Fitting a minibinder to a HIT domain protein

A phenylalanine on a target helix sits at the heart of this site, beside a strand whose backbone is open to pairing. The target is a HIT domain-containing protein from a Candidatus Aenigmatarchaeota archaeon, and a 77-residue minibinder meets it with a helix and a strand of its own.

Target sequence: MENCVFCNIVKKTIPSNIIYEDESTMAFLDINPRSIGMSIVIPKQHYQQFDENPELSKKVFSSALKVAEMIKKSLRPRQINFSVINSEVVPHFHVRIYPIFEKEMPLIESQPIPTSEEEIKRIANRIREFAPEPEKVEEKEETKEEKEEERSEEETYWIRRKIEMA

Starting binder: NDDDDDDEVEIEIPAIYYNDDEIVEMSPTTRFIVPAKDYSPIVDVLYYLLKKFLFIAKKKGFKNYIYIFTITKKKIQ

Structure prediction before any mutation:
């Protein structure tokens, strides 16, 4: 949607500090973060409610967990909170990730922390260094012949989010 | 499977429903422990609980809800 800020981030018409991207989802740092490393994970397709596209919404959850691991390894927060808010102003399904260090974090709202564009970019670079590696290619999950039939080529790095097939 | 096999994580999912900016109801927090090495079963649980919260919100006439979950490293005592 042309009025949707997240759609424009996906199309790269609005700049953002992207920290994770796969075939169907994208994650980027919030420019007005409420905690260091606060991130937003979205589907690349536009839909408002999570249940309009169940399979893609599950991929968004999966990507959010991968991003949380990147944040844990890079920023070492005490814990990580995730939220989905039904009354969000932006009508594009998203999951918010809040790394928590020492300060209290209200459940519903908090004020943005002081920061700068340069600092946000620096945090994004640190987080990106811990992107997950494609690892368990033991059986056929990455066997090119069955090649996930219609899968694209850009997916090879993220296939390991599924446990190996039973 | 991986390097984080010896770790476990605790997932806490409070049920919070609100209208406008006021909390209307808070249900008991659901907690469970899973191995840190494999999050894929967690995704189905997270989706199911979100769907359950939406169903409850519609049934009770709540227009808004916030679904929160927390992942904390848990060292088993």
């Amino acid at each position: 949607m042309e009025n949707c800020v997240f759609c424009n981030i996906v199309k790269k018409t609005i700049p953002s500090n992207i920290i994770y991207e796969d075939e169907s989802t994208m994650a980027f740092l919030d420019i007005n973060p409420r905690s260091i490393g606060m991130s937003i994970v979205i589907p690349k397709q536009h839909y408002q409610q999570f249940d309009e596209n169940p399979e893609l919404s599950k991929k968004v959850f999966s990507s959010a967990l991968k991003v949380a691991e990147m944040i844990k390894k890079s920023l070492r927060p005490r814990q990580i909170n995730f939220s989905v808010i039904n009354s969000e102003v932006v009508p594009h399904f998203h999951v918010r990730i809040y790394p928590i260090f020492e300060k209290e974090m209200p459940l519903i709202e908090s004020q943005p922390i002081p920061t700068s564009e340069e600092e946000i970019k620096r945090i994004a670079n640190r987080i990106r260094e811990f992107a997950p590696e494609p690892e368990k290619v033991e059986e056929k999950e990455e066997t090119k012949e069955e090649k996930e039939e219609e899968r694209s080529e850009e997916e090879t790095y993220w296939i390991r989010r599924k446990i190996e097939m039973a | 499977n991986d390097d984080d096999d010896d770790d476990e994580v605790e997932i806490e999912i409070p049920a919070i429903y609100y209208n406008d900016d006021e909390i209307v109801e808070m249900s008991p927090t659901t907690r469970f422990i899973v191995p840190a090495k494999d999050y894929s079963p967690i995704v189905d649980v997270l989706y199911y609980l979100l769907k359950k919260f939406l169903f409850i919100a519609k049934k009770k006439g709540f227009k808004n809800y916030i679904y929160i979950f927390t992942i904390t490293k848990k060292k088993i005592q």

Every structure and outcome here comes from computation, not from an assay. Each candidate mutates the incumbent, the best binder so far, and is compared with it.

Problem. Binder L50, on the interface helix, touches target F50, F61 and V84. How does L50E affect the design?

Solution. It probably matches the incumbent. Glutamate keeps only target F50, and the pose shifts, breaking binder D44's salt bridge to target K58. New contacts, including a hydrogen bond from binder N64 to the backbone of target E88, may compensate.

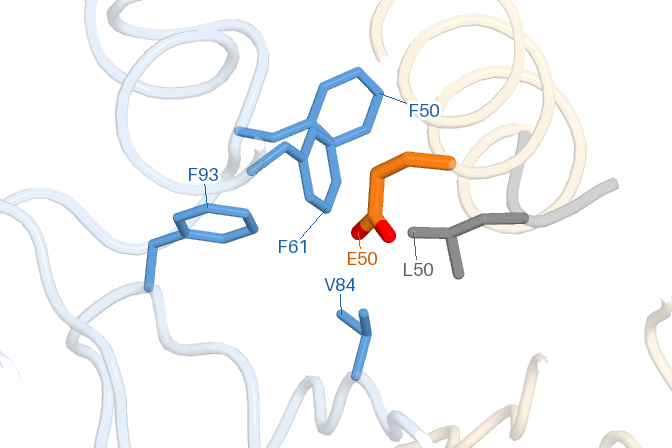
L50E near target F50, F61, V84 and F93, with the old side chain gray, the new one orange and target residues blue. Throughout, dashed lines are the polar contacts of just the one model drawn; some don't hold up in repeat predictions, and the text doesn't count them.

Problem. Binder Y67, on the interface strand, lies against target F61 and V84 and pairs backbones with V84. Would Y67P tighten or loosen the grip?

Solution. Loosen it, by prediction. Proline stays bonded to V84 but loses F61, and binder Y65 unpairs from target N86. With no amide hydrogen and a constrained backbone, proline probably distorts the strand.

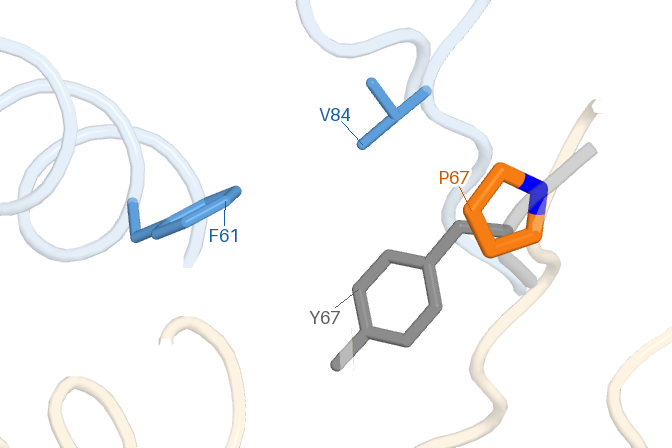
Y67P beside target F61 and V84.

Problem. Further along that strand, binder F69 touches target F61 and F82 and pairs with the F82 backbone. What does F69L do to the bound state?

Solution. The modelled bound state is destabilised. Leucine holds on to F82 but misses F61, and the pose moves. A smaller, nonaromatic side chain may fill the space between these rings less well.

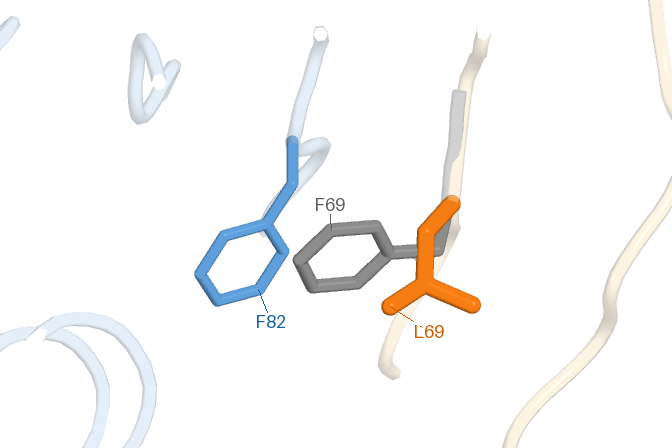
F69L beside target F82, with the old binder laid onto the new pose.

Problem. Binder Y39 touches target L65 and hydrogen-bonds to E69. Binder Y67 meets target F61 and V84, and binder I71 touches target F82 and pairs with I80. Does Y39K, Y67F and I71V together outperform the incumbent?

Solution. No, they are predicted to perform alike. Lysine finds no steady partner, phenylalanine keeps only V84, and valine keeps only F82. The lost contacts seem dispensable, though opposing effects could cancel.

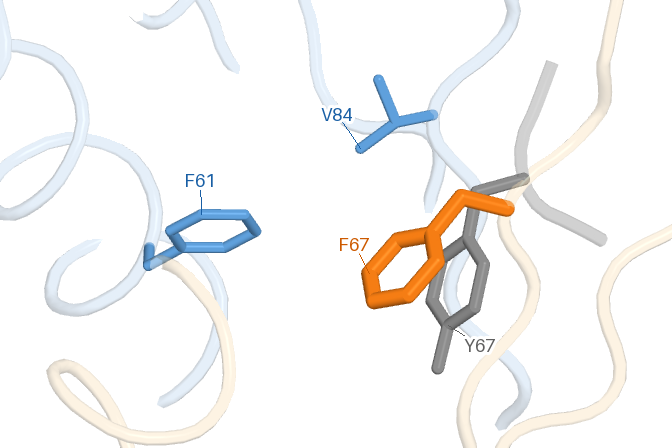
Y67F beside target F61 and V84.

Problem. Binder L54, on the helix, rests against target F50. Does L54I bind more tightly or more loosely?

Solution. Neither; it is expected to bind about as well. The pose shifts, but isoleucine still meets F50, suggesting that either greasy shape serves.

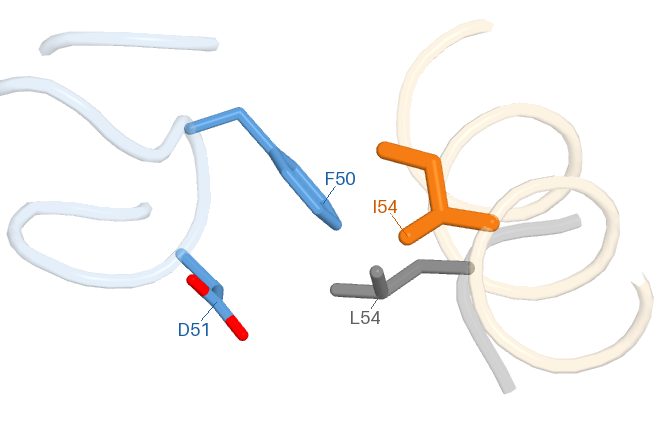
L54I beside target F50 and D51.

Problem. Binder V9 grazes target K72, binder L50 touches target F50, F61 and V84, and binder I71 meets target I80 and F82. How do V9H, L50E and I71D affect the design?

Solution. It probably underperforms the incumbent by a wide margin, and no reliable placement emerges. L50E alone was tolerated, which implicates the other mutations or the combination. Two new acids facing a nonpolar surface could be costly to strip of water.

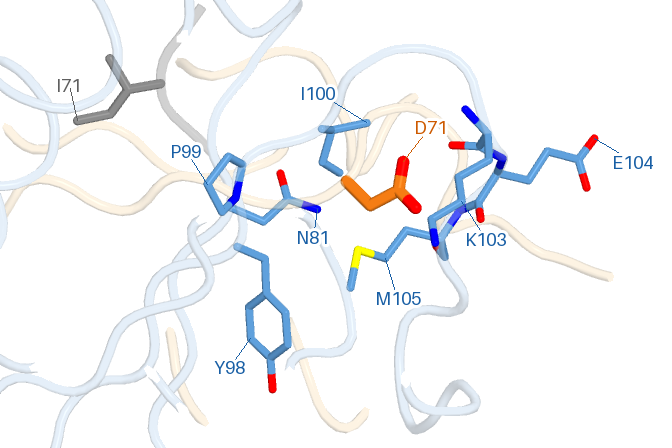
I71D laid onto the earlier design's pose, with target N81, Y98, P99, I100, K103, E104 and M105.

Problem. Binder L46, L50 and Y67 all touch target F61, and the latter two also reach V84. Would L46F, L50I and Y67E tighten or loosen the grip?

Solution. Loosen it greatly, according to the prediction, which cannot settle on a bound arrangement. Putting a charge beside F61 while reshaping the neighbouring side chains plausibly disrupts the hydrophobic core, but no single mutation can be blamed.

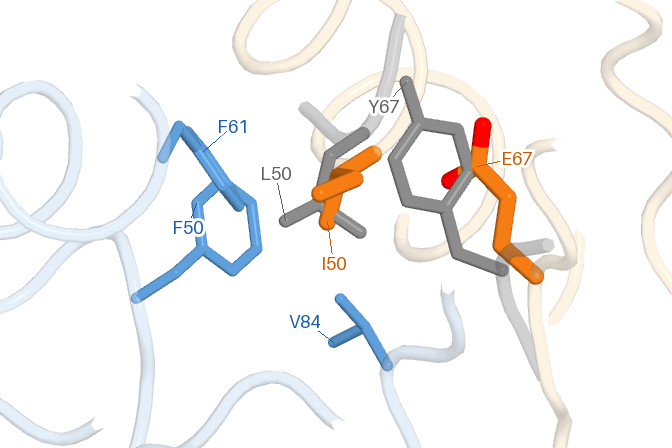
L50I and Y67E with target F50, F61 and V84.

Problem. Binder N64, at the start of the interface strand, touches target S87. What does N64Q do to the bound state?

Solution. The computed bound state is essentially as stable as before. Glutamine only brushes target N86, while the shifted pose lets binder K58 form a salt bridge with target D51. The loss and gain may balance.

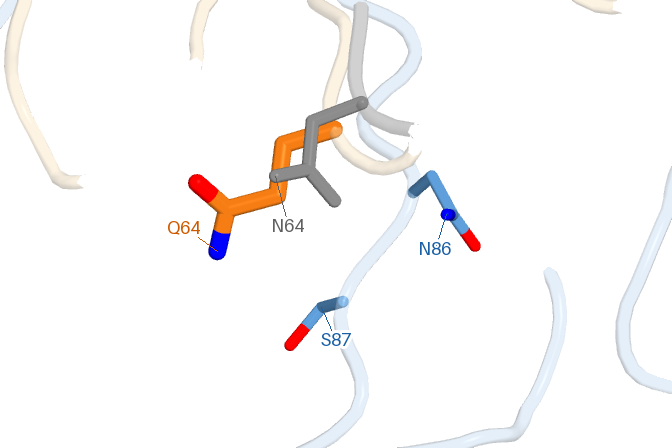
N64Q beside target N86 and S87.

Problem. Binder D4 has no steady partner, binder F69 meets target F61 and F82, and binder I71 meets target I80 and F82. Does the D4S, F69Q and I71V candidate outperform the incumbent?

Solution. No, it is predicted to underperform. Serine remains unengaged, and valine keeps F82 but unpairs from I80. Glutamine retains its backbone bond while losing the packing against both rings. Given F69L, removing this aromatic is the likeliest cause, though it is not isolated here.

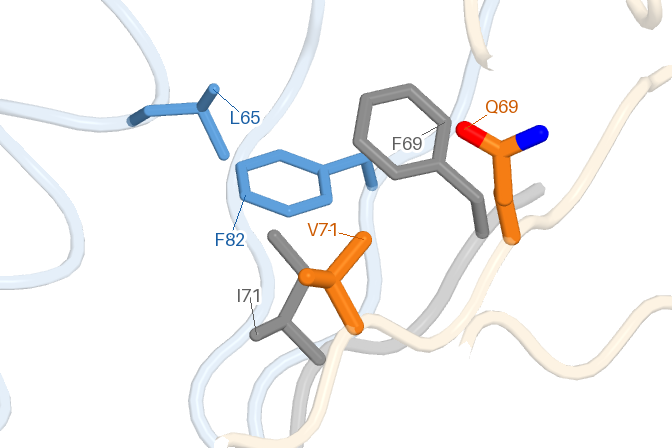
F69Q and I71V near target L65 and F82, with the old binder laid onto the new pose.

Problem. Binder E12 and F32 make no lasting target contact, and binder L54 touches target F50. With E12K, F32V and L54K, is binding tighter or looser?

Solution. Tighter, by prediction, so this becomes the incumbent with all three mutations. The new K54 still lies against target F50, and adds a hydrogen bond to Q49 and a salt bridge to D51. Lysine suits such a border, offering a hydrocarbon stem to the ring and a charged tip to the acid. Positions 12 and 32 remain unengaged but may contribute indirectly.

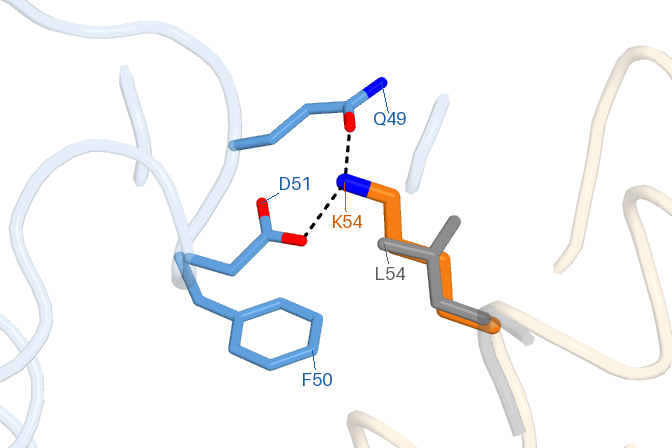
L54K beside target Q49, F50 and D51.

Problem. Binder V43 touches target K58, F61 and S62, binder N64 skims target N86, S87 and E88, and binder T70 touches target Q79. How do V43E, N64S and T70N affect the design?

Solution. It probably underperforms the incumbent. Glutamate gains a hydrogen bond to target S62, asparagine bonds to I80 and N81, and serine stays marginal. However, binder Y39 leaves target L65 and K66. The added bonds may not repay that loss and the cost of a charge against F61.

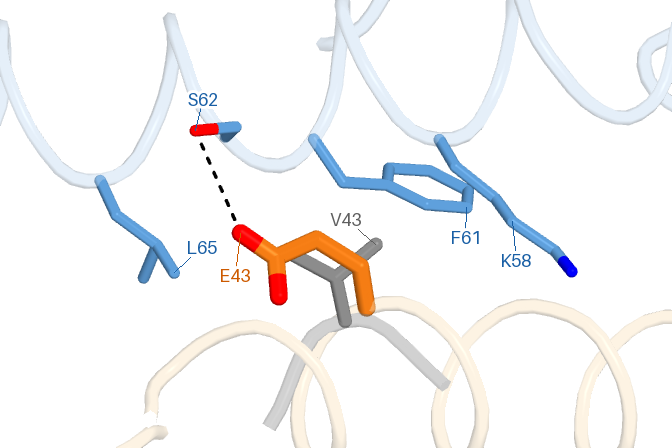
V43E among target K58, F61, S62 and L65.

Problem. Binder L46 touches target F61, binder L50 touches target F50 and F61, and binder K58 has no steady partner. Would L46F, L50I and K58I tighten or loosen the grip?

Solution. Loosen it, as modelled. Phenylalanine adds target L65 and isoleucine 50 adds V84, while position 58 stays free. Binder K63 loses its backbone bond to target N86, and binder Y47 leaves target D51, so the extra packing may disturb the fit nearby. The milder decline than with L46F, L50I and Y67E casts suspicion on Y67E, although the incumbents differ.

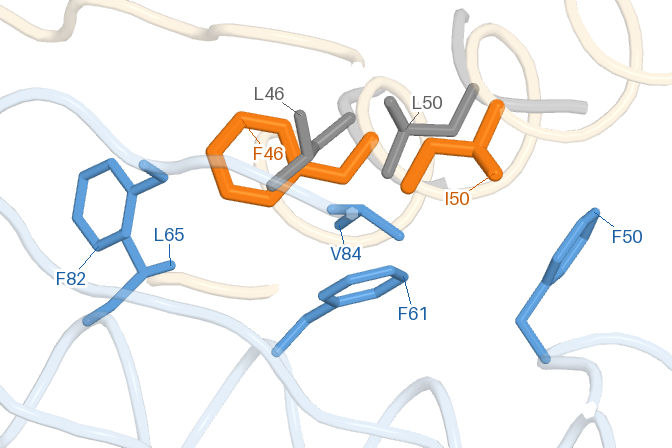
L50I and L46F near target F50, F61, L65, F82 and V84, with the old binder laid onto the new pose.

Problem. Binder Y65 lies against target N86 and pairs with its backbone. What does Y65F do to the bound state?

Solution. The predicted bound state is stabilised, and Y65F is carried forward. Its own contacts are unchanged, but as the pose shifts, binder N64 hydrogen-bonds to target S87 and binder L50 regains target V84, while some other contacts lapse. The hydroxyl had no evident target partner, so removing it may let the strand settle.

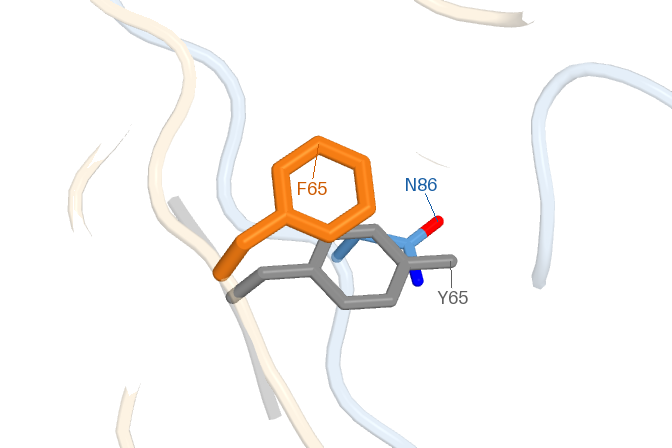
Y65F beside target N86, with the old binder laid onto the new pose.

Problem. Binder I13 has no steady partner, binder Y39 touches target L65 and K66, and binder Y67 now meets only target V84. Does the I13A, Y39L and Y67F candidate outperform the incumbent?

Solution. Yes, it is predicted to, and all three mutations are kept. Alanine stays unengaged, leucine preserves the L65 and K66 contacts, and phenylalanine reaches target F61 as well as V84. A nonpolar ring may suit that patch, but Y67F also appeared in a neutral candidate, so credit remains uncertain.

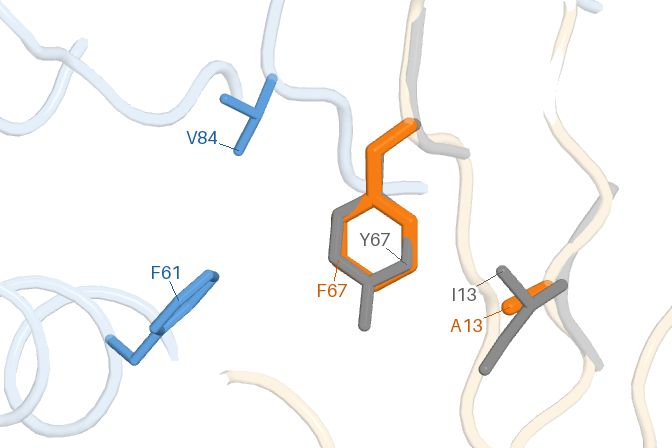
Y67F and I13A with target F61 and V84, the old binder laid onto the new pose.

Problem. Binder P14, in the first strand, makes no lasting target contact. Does P14H bind more tightly or more loosely?

Solution. More tightly, by prediction, making it the incumbent. Histidine finds no steady partner either. Binder I71 gains target L65, while binder Y47 and L50 lose target S57 and V84 respectively. These contacts do not explain the gain; replacing proline might ease the binder's own strand.

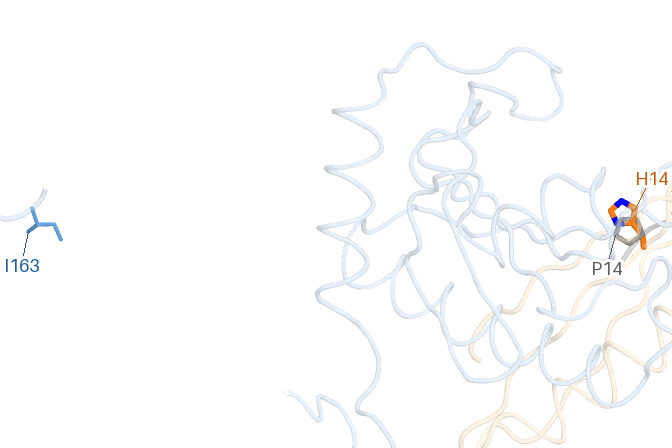
P14H with target I163.

That candidate is the overall best, with a confidently modelled interface and a far better predicted standing than the start. It carries E12K, I13A, P14H, F32V, Y39L, L54K, Y65F and Y67F.

Final binder: NDDDDDDEVEIKAHAIYYNDDEIVEMSPTTRVIVPAKDLSPIVDVLYYLLKKFKFIAKKKGFKNFIFIFTITKKKIQ

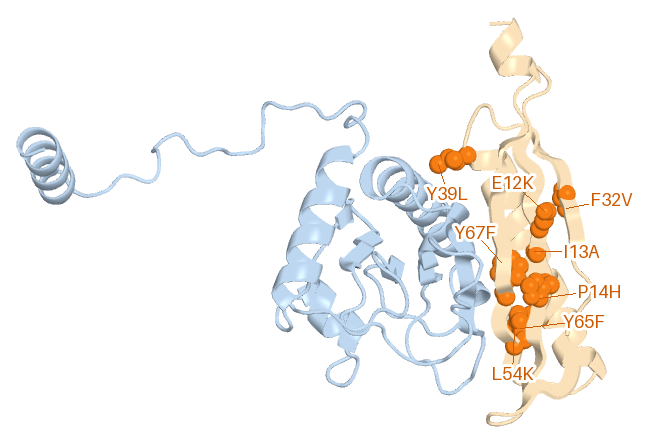
The final complex, with the target pale blue, the binder pale orange and side chains that differ from the start as orange spheres.

The predictions favor a binder that covers the target's F50, F61, L65, F82 and V84 with nonpolar side chains. On the binder helix, that means L39 against target L65, V43, L46 and L50 around target F61, and Y47 over target F50. Charge fits at the rim, where binder D44 meets target K58 and binder K54 meets target D51.

On the binder strand, they favor phenylalanines at 65, 67 and 69, with backbones paired to target N86, V84 and F82. Position 64 tolerates either amide. They disfavor proline at 67 and giving up the ring at 69, and they caution against acids facing the hydrophobic patch: glutamate at 50 alone is tolerated, but every combination with a new acid at 43, 67 or 71 fares worse.